Point mutations in a minibinder directed at a bacterial DUF1844 protein

The target was a bacterial DUF1844 domain-containing protein, or possibly one domain of it. Its site was a mostly helical surface, rich in glutamine, methionine and leucine, with adjoining loops. The binder had 66 residues and met this surface with two helices.

Target sequence: MDNYQNKNLNEEQQEQLLFMMLIQQHQQIAMMGMGKLQNPATEQMEKDLSSAKYAIDTLGMLKKYTKGNLGKEASDYLEQTLTNLRLNYAEESKNAKQDEAEAGQEDNNKEDA

Starting binder sequence: MLAKKLMATARQLFKLQIDLYRERYKDDPEEFEKQAKLQEKNHKTHMDLLELLKAQEEAEEAAANQ

Predicted starting complex, target first:
């Protein structure tokens, strides 16, 4: 008698976990692309806002394509994650534009106060 | 173990998001508490499932070592 697998995850819980892992994966990609999380493979924090945007847009597609088919917990998890990433991405896009402007002006002369 | 790696990542992402809330809502403690509570609820839901995955992996490793 093999009771190990019967004690762990039923089919619905396995599907919910897979969906949350998929969300977590894209959250991790987005945070790495925004330079807020170290890439464990390279141990570096490299900004790549295009990769972050792609991961966020993938979660947006998941929300649209799964509409009406998620349990409340999975829906709440996806909605909060997506909303937070979109806000974080907007802030990082604004910061990146400011950093480019300041770097270019410092090479010319002193900035206006 | 996969569950342990996912838990470590989940904890890191949770802390990062709470730190981002502190900066975003530093002048709005009511909104900080609201967002932090929602994040904590979602984090607990994910961690509870990962604990079940961890138990499943431990059972599979025990069976493989027979």

All structures and outcomes came from computational prediction, not from laboratory measurement. Each step made one binder mutation in the running best, which was initially the starting design.

Step 1. Ala63 to Leu altered a helix 2 residue that had no stable contact with the target. The variant's affinity was estimated to be lower than that of the running best. It could not be placed reliably on the target, so contacts offered no explanation.

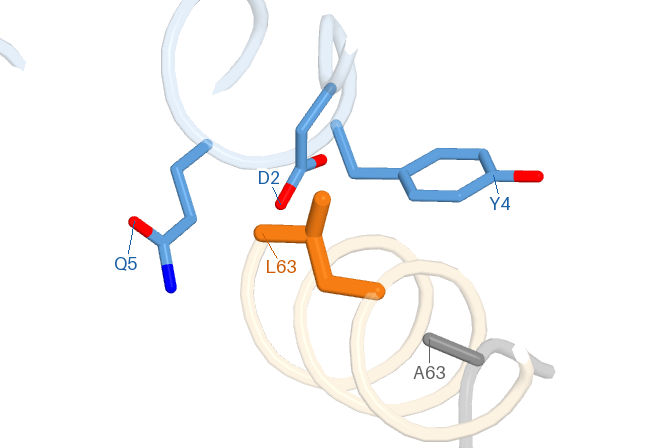
Ala63 to Leu with target Asp2, Tyr4 and Gln5, showing the old side chain in gray, the new one in orange and target residues in blue. Only one of the repeated predictions is pictured each time, with dashes for its possible hydrogen bonds; the discussion ignores those that don't recur across predictions.

Step 2. Ala10 to Leu enlarged a helix 1 residue that grazed target Gln24. Compared with the running best, the mutation was predicted to reduce affinity sharply. No dependable binding arrangement emerged, possibly because leucine needed more room than this position allowed.

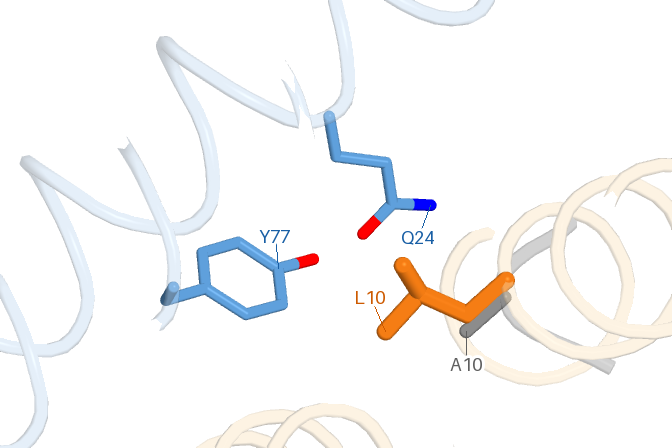
Ala10 to Leu with target Gln24 and Tyr77.

Step 3. Tyr21 to Val replaced a helix 1 residue that hydrogen-bonded to target Gln80 and Asn84 and rested against the latter. With valine, the binder was predicted to hold the target more firmly, and the mutation was kept. Val21 only brushed Asn84, which gained a hydrogen bond from binder Gln17. Removing the bulky ring may have eased the fit against this polar patch.

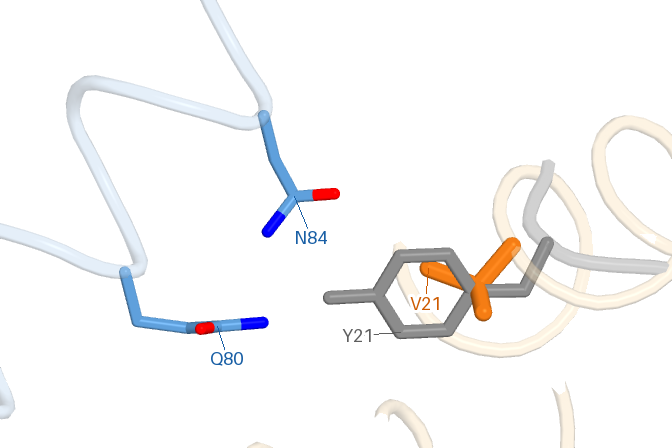
Tyr21 to Val with target Gln80 and Asn84.

Step 4. Gln39 to Ser shortened a helix 2 residue in marginal contact with target Gln80 and Asn84. Modelled engagement of the target intensified, and the variant became the running best. Ser39 hydrogen-bonded to Gln80, suggesting that a short polar side chain suited the gap. Binder Gln17 also moved its hydrogen bond from target Asn84 to Gln27, and binder His46 gained packing against target Met21.

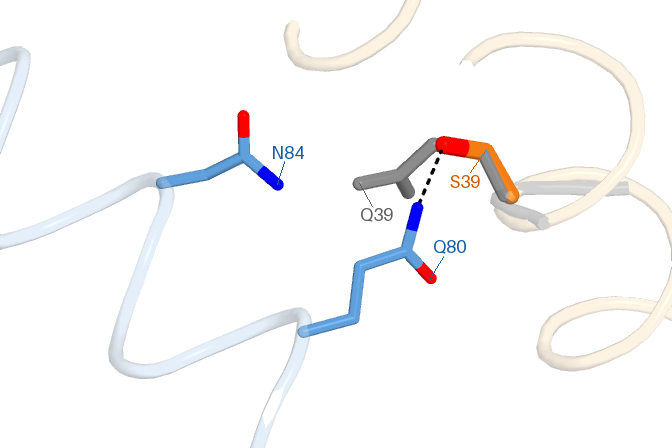
Gln39 to Ser with target Gln80 and Asn84.

Step 5. Leu13 to Ile reshaped a helix 1 residue lying against target Gln27 and Gln28. With isoleucine present, the binder's hold was expected to loosen greatly. Ile13 kept both contacts and reached target Met31, but binder Leu20 lost that methionine, and binder His46 lost its hydrogen bond to target Gln24. Branching nearer the backbone may have shifted the seating of the helices.

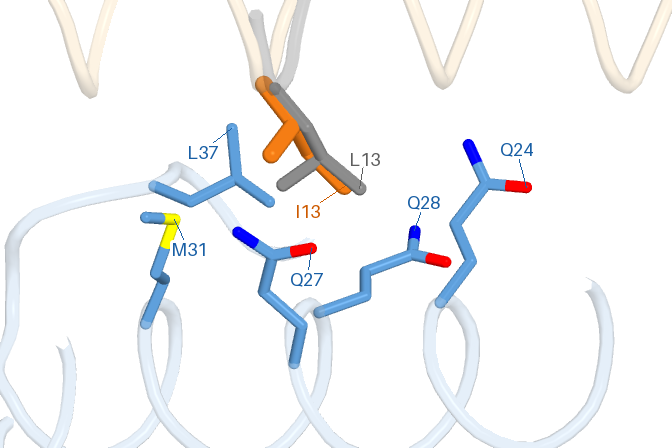
Leu13 to Ile with target Gln24, Gln27, Gln28, Met31 and Leu37.

Step 6. Thr45 to Ile changed a helix 2 residue packed against target Met20 and Glu73. Introduced into the running best, it produced a loss in predicted binding. Ile45 retained both partners, while binder His46 parted from target Met21. A larger, wholly nonpolar group may have been less suitable beside the charged glutamate.

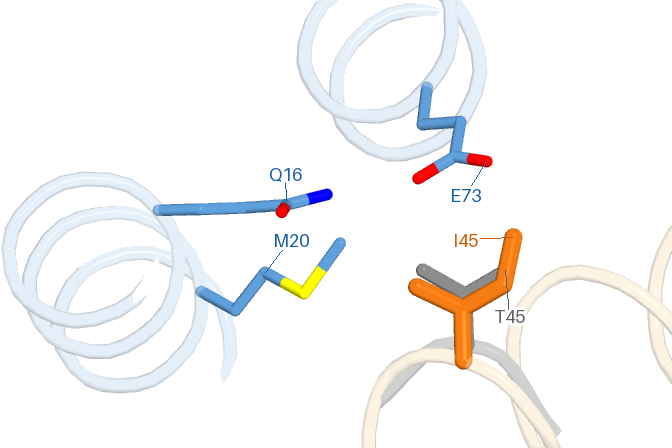
Thr45 to Ile with target Gln16, Met20 and Glu73.

Step 7. Gln35 to Leu replaced a helix 2 residue that lightly touched target Gln80. The variant's affinity was estimated to be far lower than that of the running best. Its placement was uncertain, and the faint original contact did not explain so large an effect.

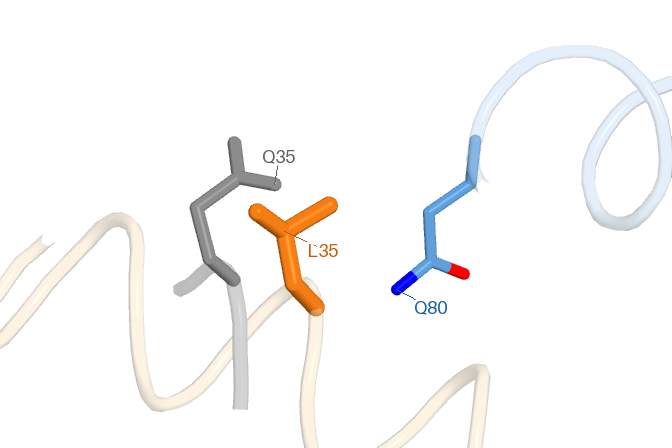
Gln35 to Leu with target Gln80.

Step 8. Leu49 to Tyr put a ring on helix 2 where leucine had contacted target Gln13, Gln16 and Leu17. The mutation was predicted to reduce affinity. Tyr49 hydrogen-bonded to Gln16 and traded Gln13 for target Met20, while binder Thr45 and His46 both lost Met20. The ring probably gained its place at its neighbours' expense.

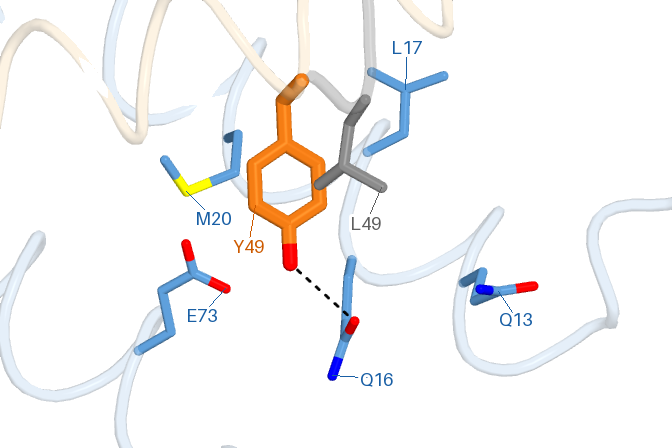
Leu49 to Tyr with target Gln13, Gln16, Leu17, Met20 and Glu73.

Step 9. Ala10 to Val added a branched side chain where alanine had skimmed target Gln24. With valine, the modelled binder held the target less firmly. Val10 packed against target Met21 and Gln24, but the hydrogen bonds from binder Leu6 and His46 to Gln24 disappeared. Together with step 2, this suggested that extra bulk here crowded the glutamine.

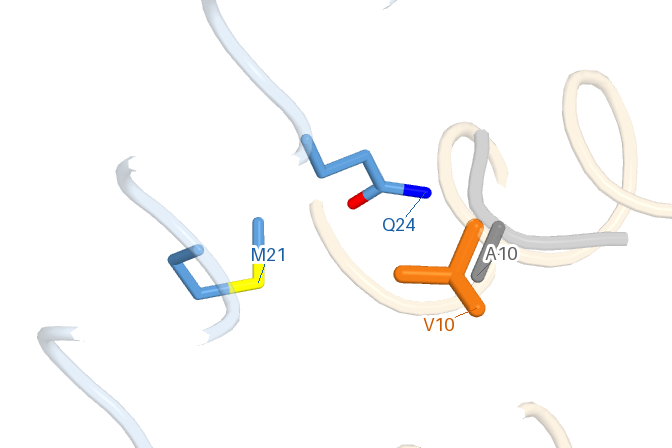
Ala10 to Val with target Met21 and Gln24.

Step 10. Ala62 to Lys placed a charge near the end of helix 2, where alanine had no persistent target contact. Predicted engagement remained essentially unchanged, and the mutation was not kept. Lys62 also found no lasting partner, consistent with a position outside the interface.

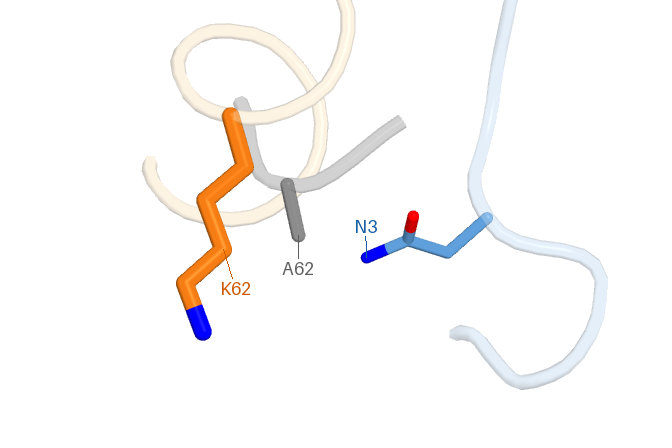
Ala62 to Lys with target Asn3.

Step 11. Thr9 to His enlarged a helix 1 residue resting on target Gln28. With histidine present, the binder's hold was expected to loosen markedly. His9 lay against target Gln24 instead, and binder His46 lost both its hydrogen bond to Gln24 and its contact with target Met21. The new ring may have disturbed the glutamine's position.

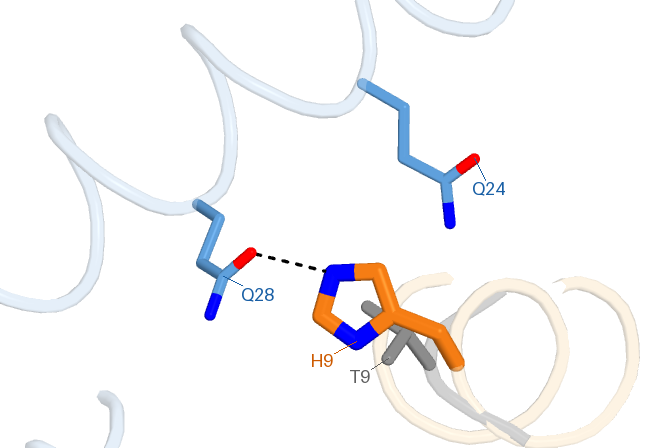
Thr9 to His with target Gln24 and Gln28.

Step 12. Leu13 to Gln put an amide in place of the leucine contacting target Gln27 and Gln28. In the running best, it produced a large loss in computed binding. No reliable complex was obtained. Taken with step 5, this implied that both leucine's shape and its nonpolar character mattered.

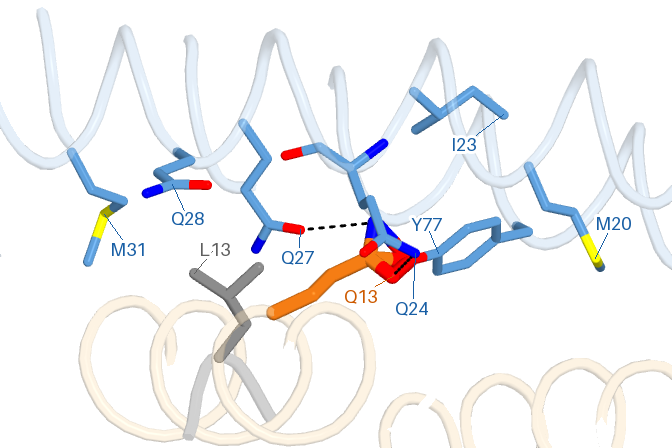
Leu13 to Gln with nearby target residues, including Gln24, Gln27, Gln28 and Met31.

Step 13. Gln12 to Asn shortened a helix 1 residue packed against Leu37 in a target loop. The variant's estimated affinity was below that of the running best. Asn12 scarcely reached Leu37, suggesting that glutamine's extra methylene was needed to span the distance.

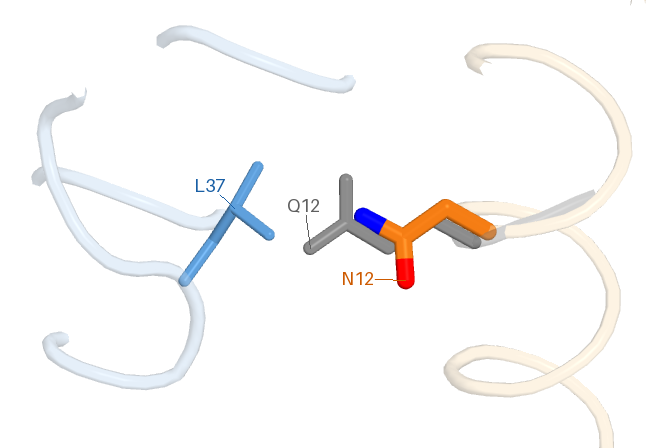
Gln12 to Asn with target Leu37.

Step 14. Arg24 to Gly removed a helix 1 side chain that lay on target Leu87, hydrogen-bonded to Asn88 and formed a salt bridge with Glu91. The mutation was predicted to reduce affinity severely. The variant had no well-defined position on the target. The loss of those contacts and glycine's tendency to destabilize helices could both have contributed.

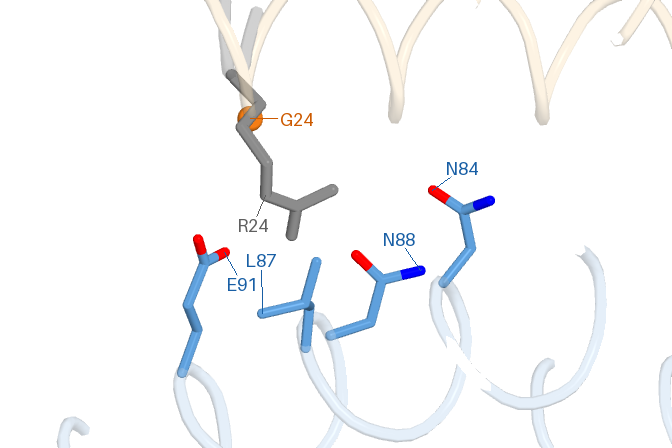
Arg24 to Gly with target Asn84, Leu87, Asn88 and Glu91.

Step 15. Leu6 to Phe changed a helix 1 residue that contacted target Met21 and shared a backbone hydrogen bond with target Gln24. With phenylalanine, the binder was predicted to hold the target much more firmly, and the mutation was kept. Phe6 preserved that bond and spread across target Met21, Gln24 and Gln25, while binder Leu2 and Leu50 also closed on Met21. Fuller burial of the methionine probably outweighed the loss of the salt bridge between binder Arg24 and target Glu91.

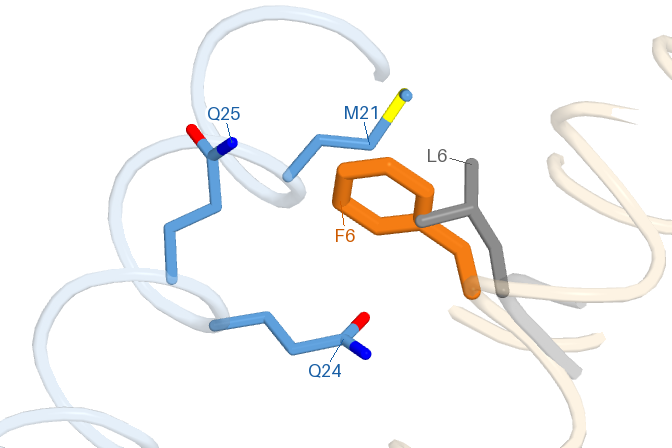
Leu6 to Phe with target Met21, Gln24 and Gln25.

Step 16. His46 to Tyr exchanged a helix 2 ring that touched target Met20, Met21 and Tyr77 and hydrogen-bonded to target Gln24. Computed engagement persisted at about the same level, so histidine was retained. Tyr46 maintained these interactions and added packing against target Leu17 and Gln24. Binder Phe6, Thr45 and Leu50 gave up some packing, which may have offset the additions.

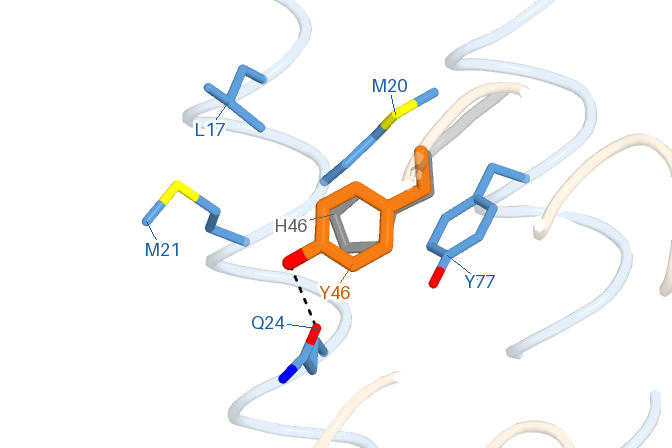
His46 to Tyr with target Leu17, Met20, Met21, Gln24 and Tyr77.

Step 17. Ser39 to Thr added a methyl group to the residue hydrogen-bonded to target Gln80. With threonine present, the binder's hold was expected to stay much the same, and serine was retained. Thr39 made the same bond, suggesting that either small hydroxyl side chain sufficed. Binder Lys41 came close to the like-charged target Lys72 without an evident net cost.

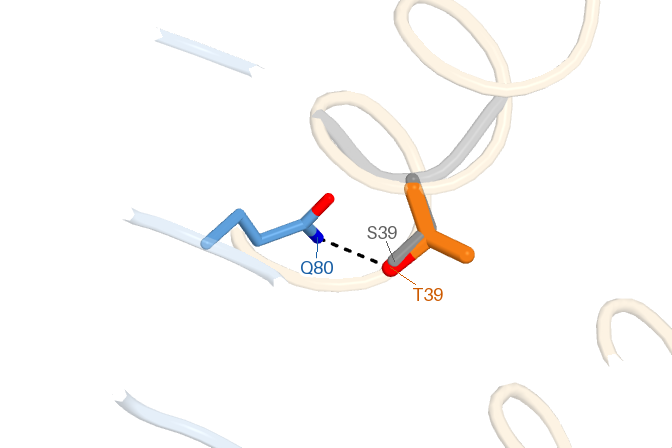
Ser39 to Thr with target Gln80.

The best design overall was that of step 15, which combined Tyr21 to Val, Gln39 to Ser and Leu6 to Phe. Its interface was modelled with confidence, and its predicted binding was far better than that of the start.

Final binder sequence: MLAKKFMATARQLFKLQIDLVRERYKDDPEEFEKQAKLSEKNHKTHMDLLELLKAQEEAEEAAANQ

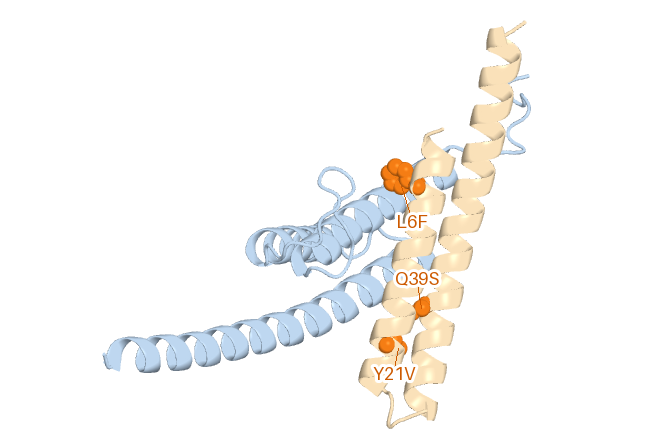
The final complex, with the target in pale blue, the binder in pale orange and the side chains that differ from the start as orange spheres.

The predictions favored a binder that enclosed target Met21 with an aromatic residue at position 6, supported by Leu2, Leu50 and Leu53. Binder Leu49 and Leu52 extended this nonpolar cover over target Leu17 and Leu9, respectively. Position 46 accepted histidine or tyrosine, both rings that hydrogen-bonded to target Gln24. Toward target Met31 and the adjoining loop, leucine was preferred at binder position 13 and glutamine at 12. Along the target helix bearing Gln80, the favored binder residues were valine over tyrosine at 21, arginine at 24, glutamine at 35, serine or threonine at 39, and threonine at 45.

The predictions disfavored added bulk at binder positions 9 and 10, beside target Gln24, as well as tyrosine at 49, glycine at 24, and isoleucine or glutamine at 13. Larger or more nonpolar replacements at 35, 45 and 63 also fared poorly. New contacts tended to bring no predicted benefit when they came at the cost of existing ones around target Met20, Met21 and Gln24.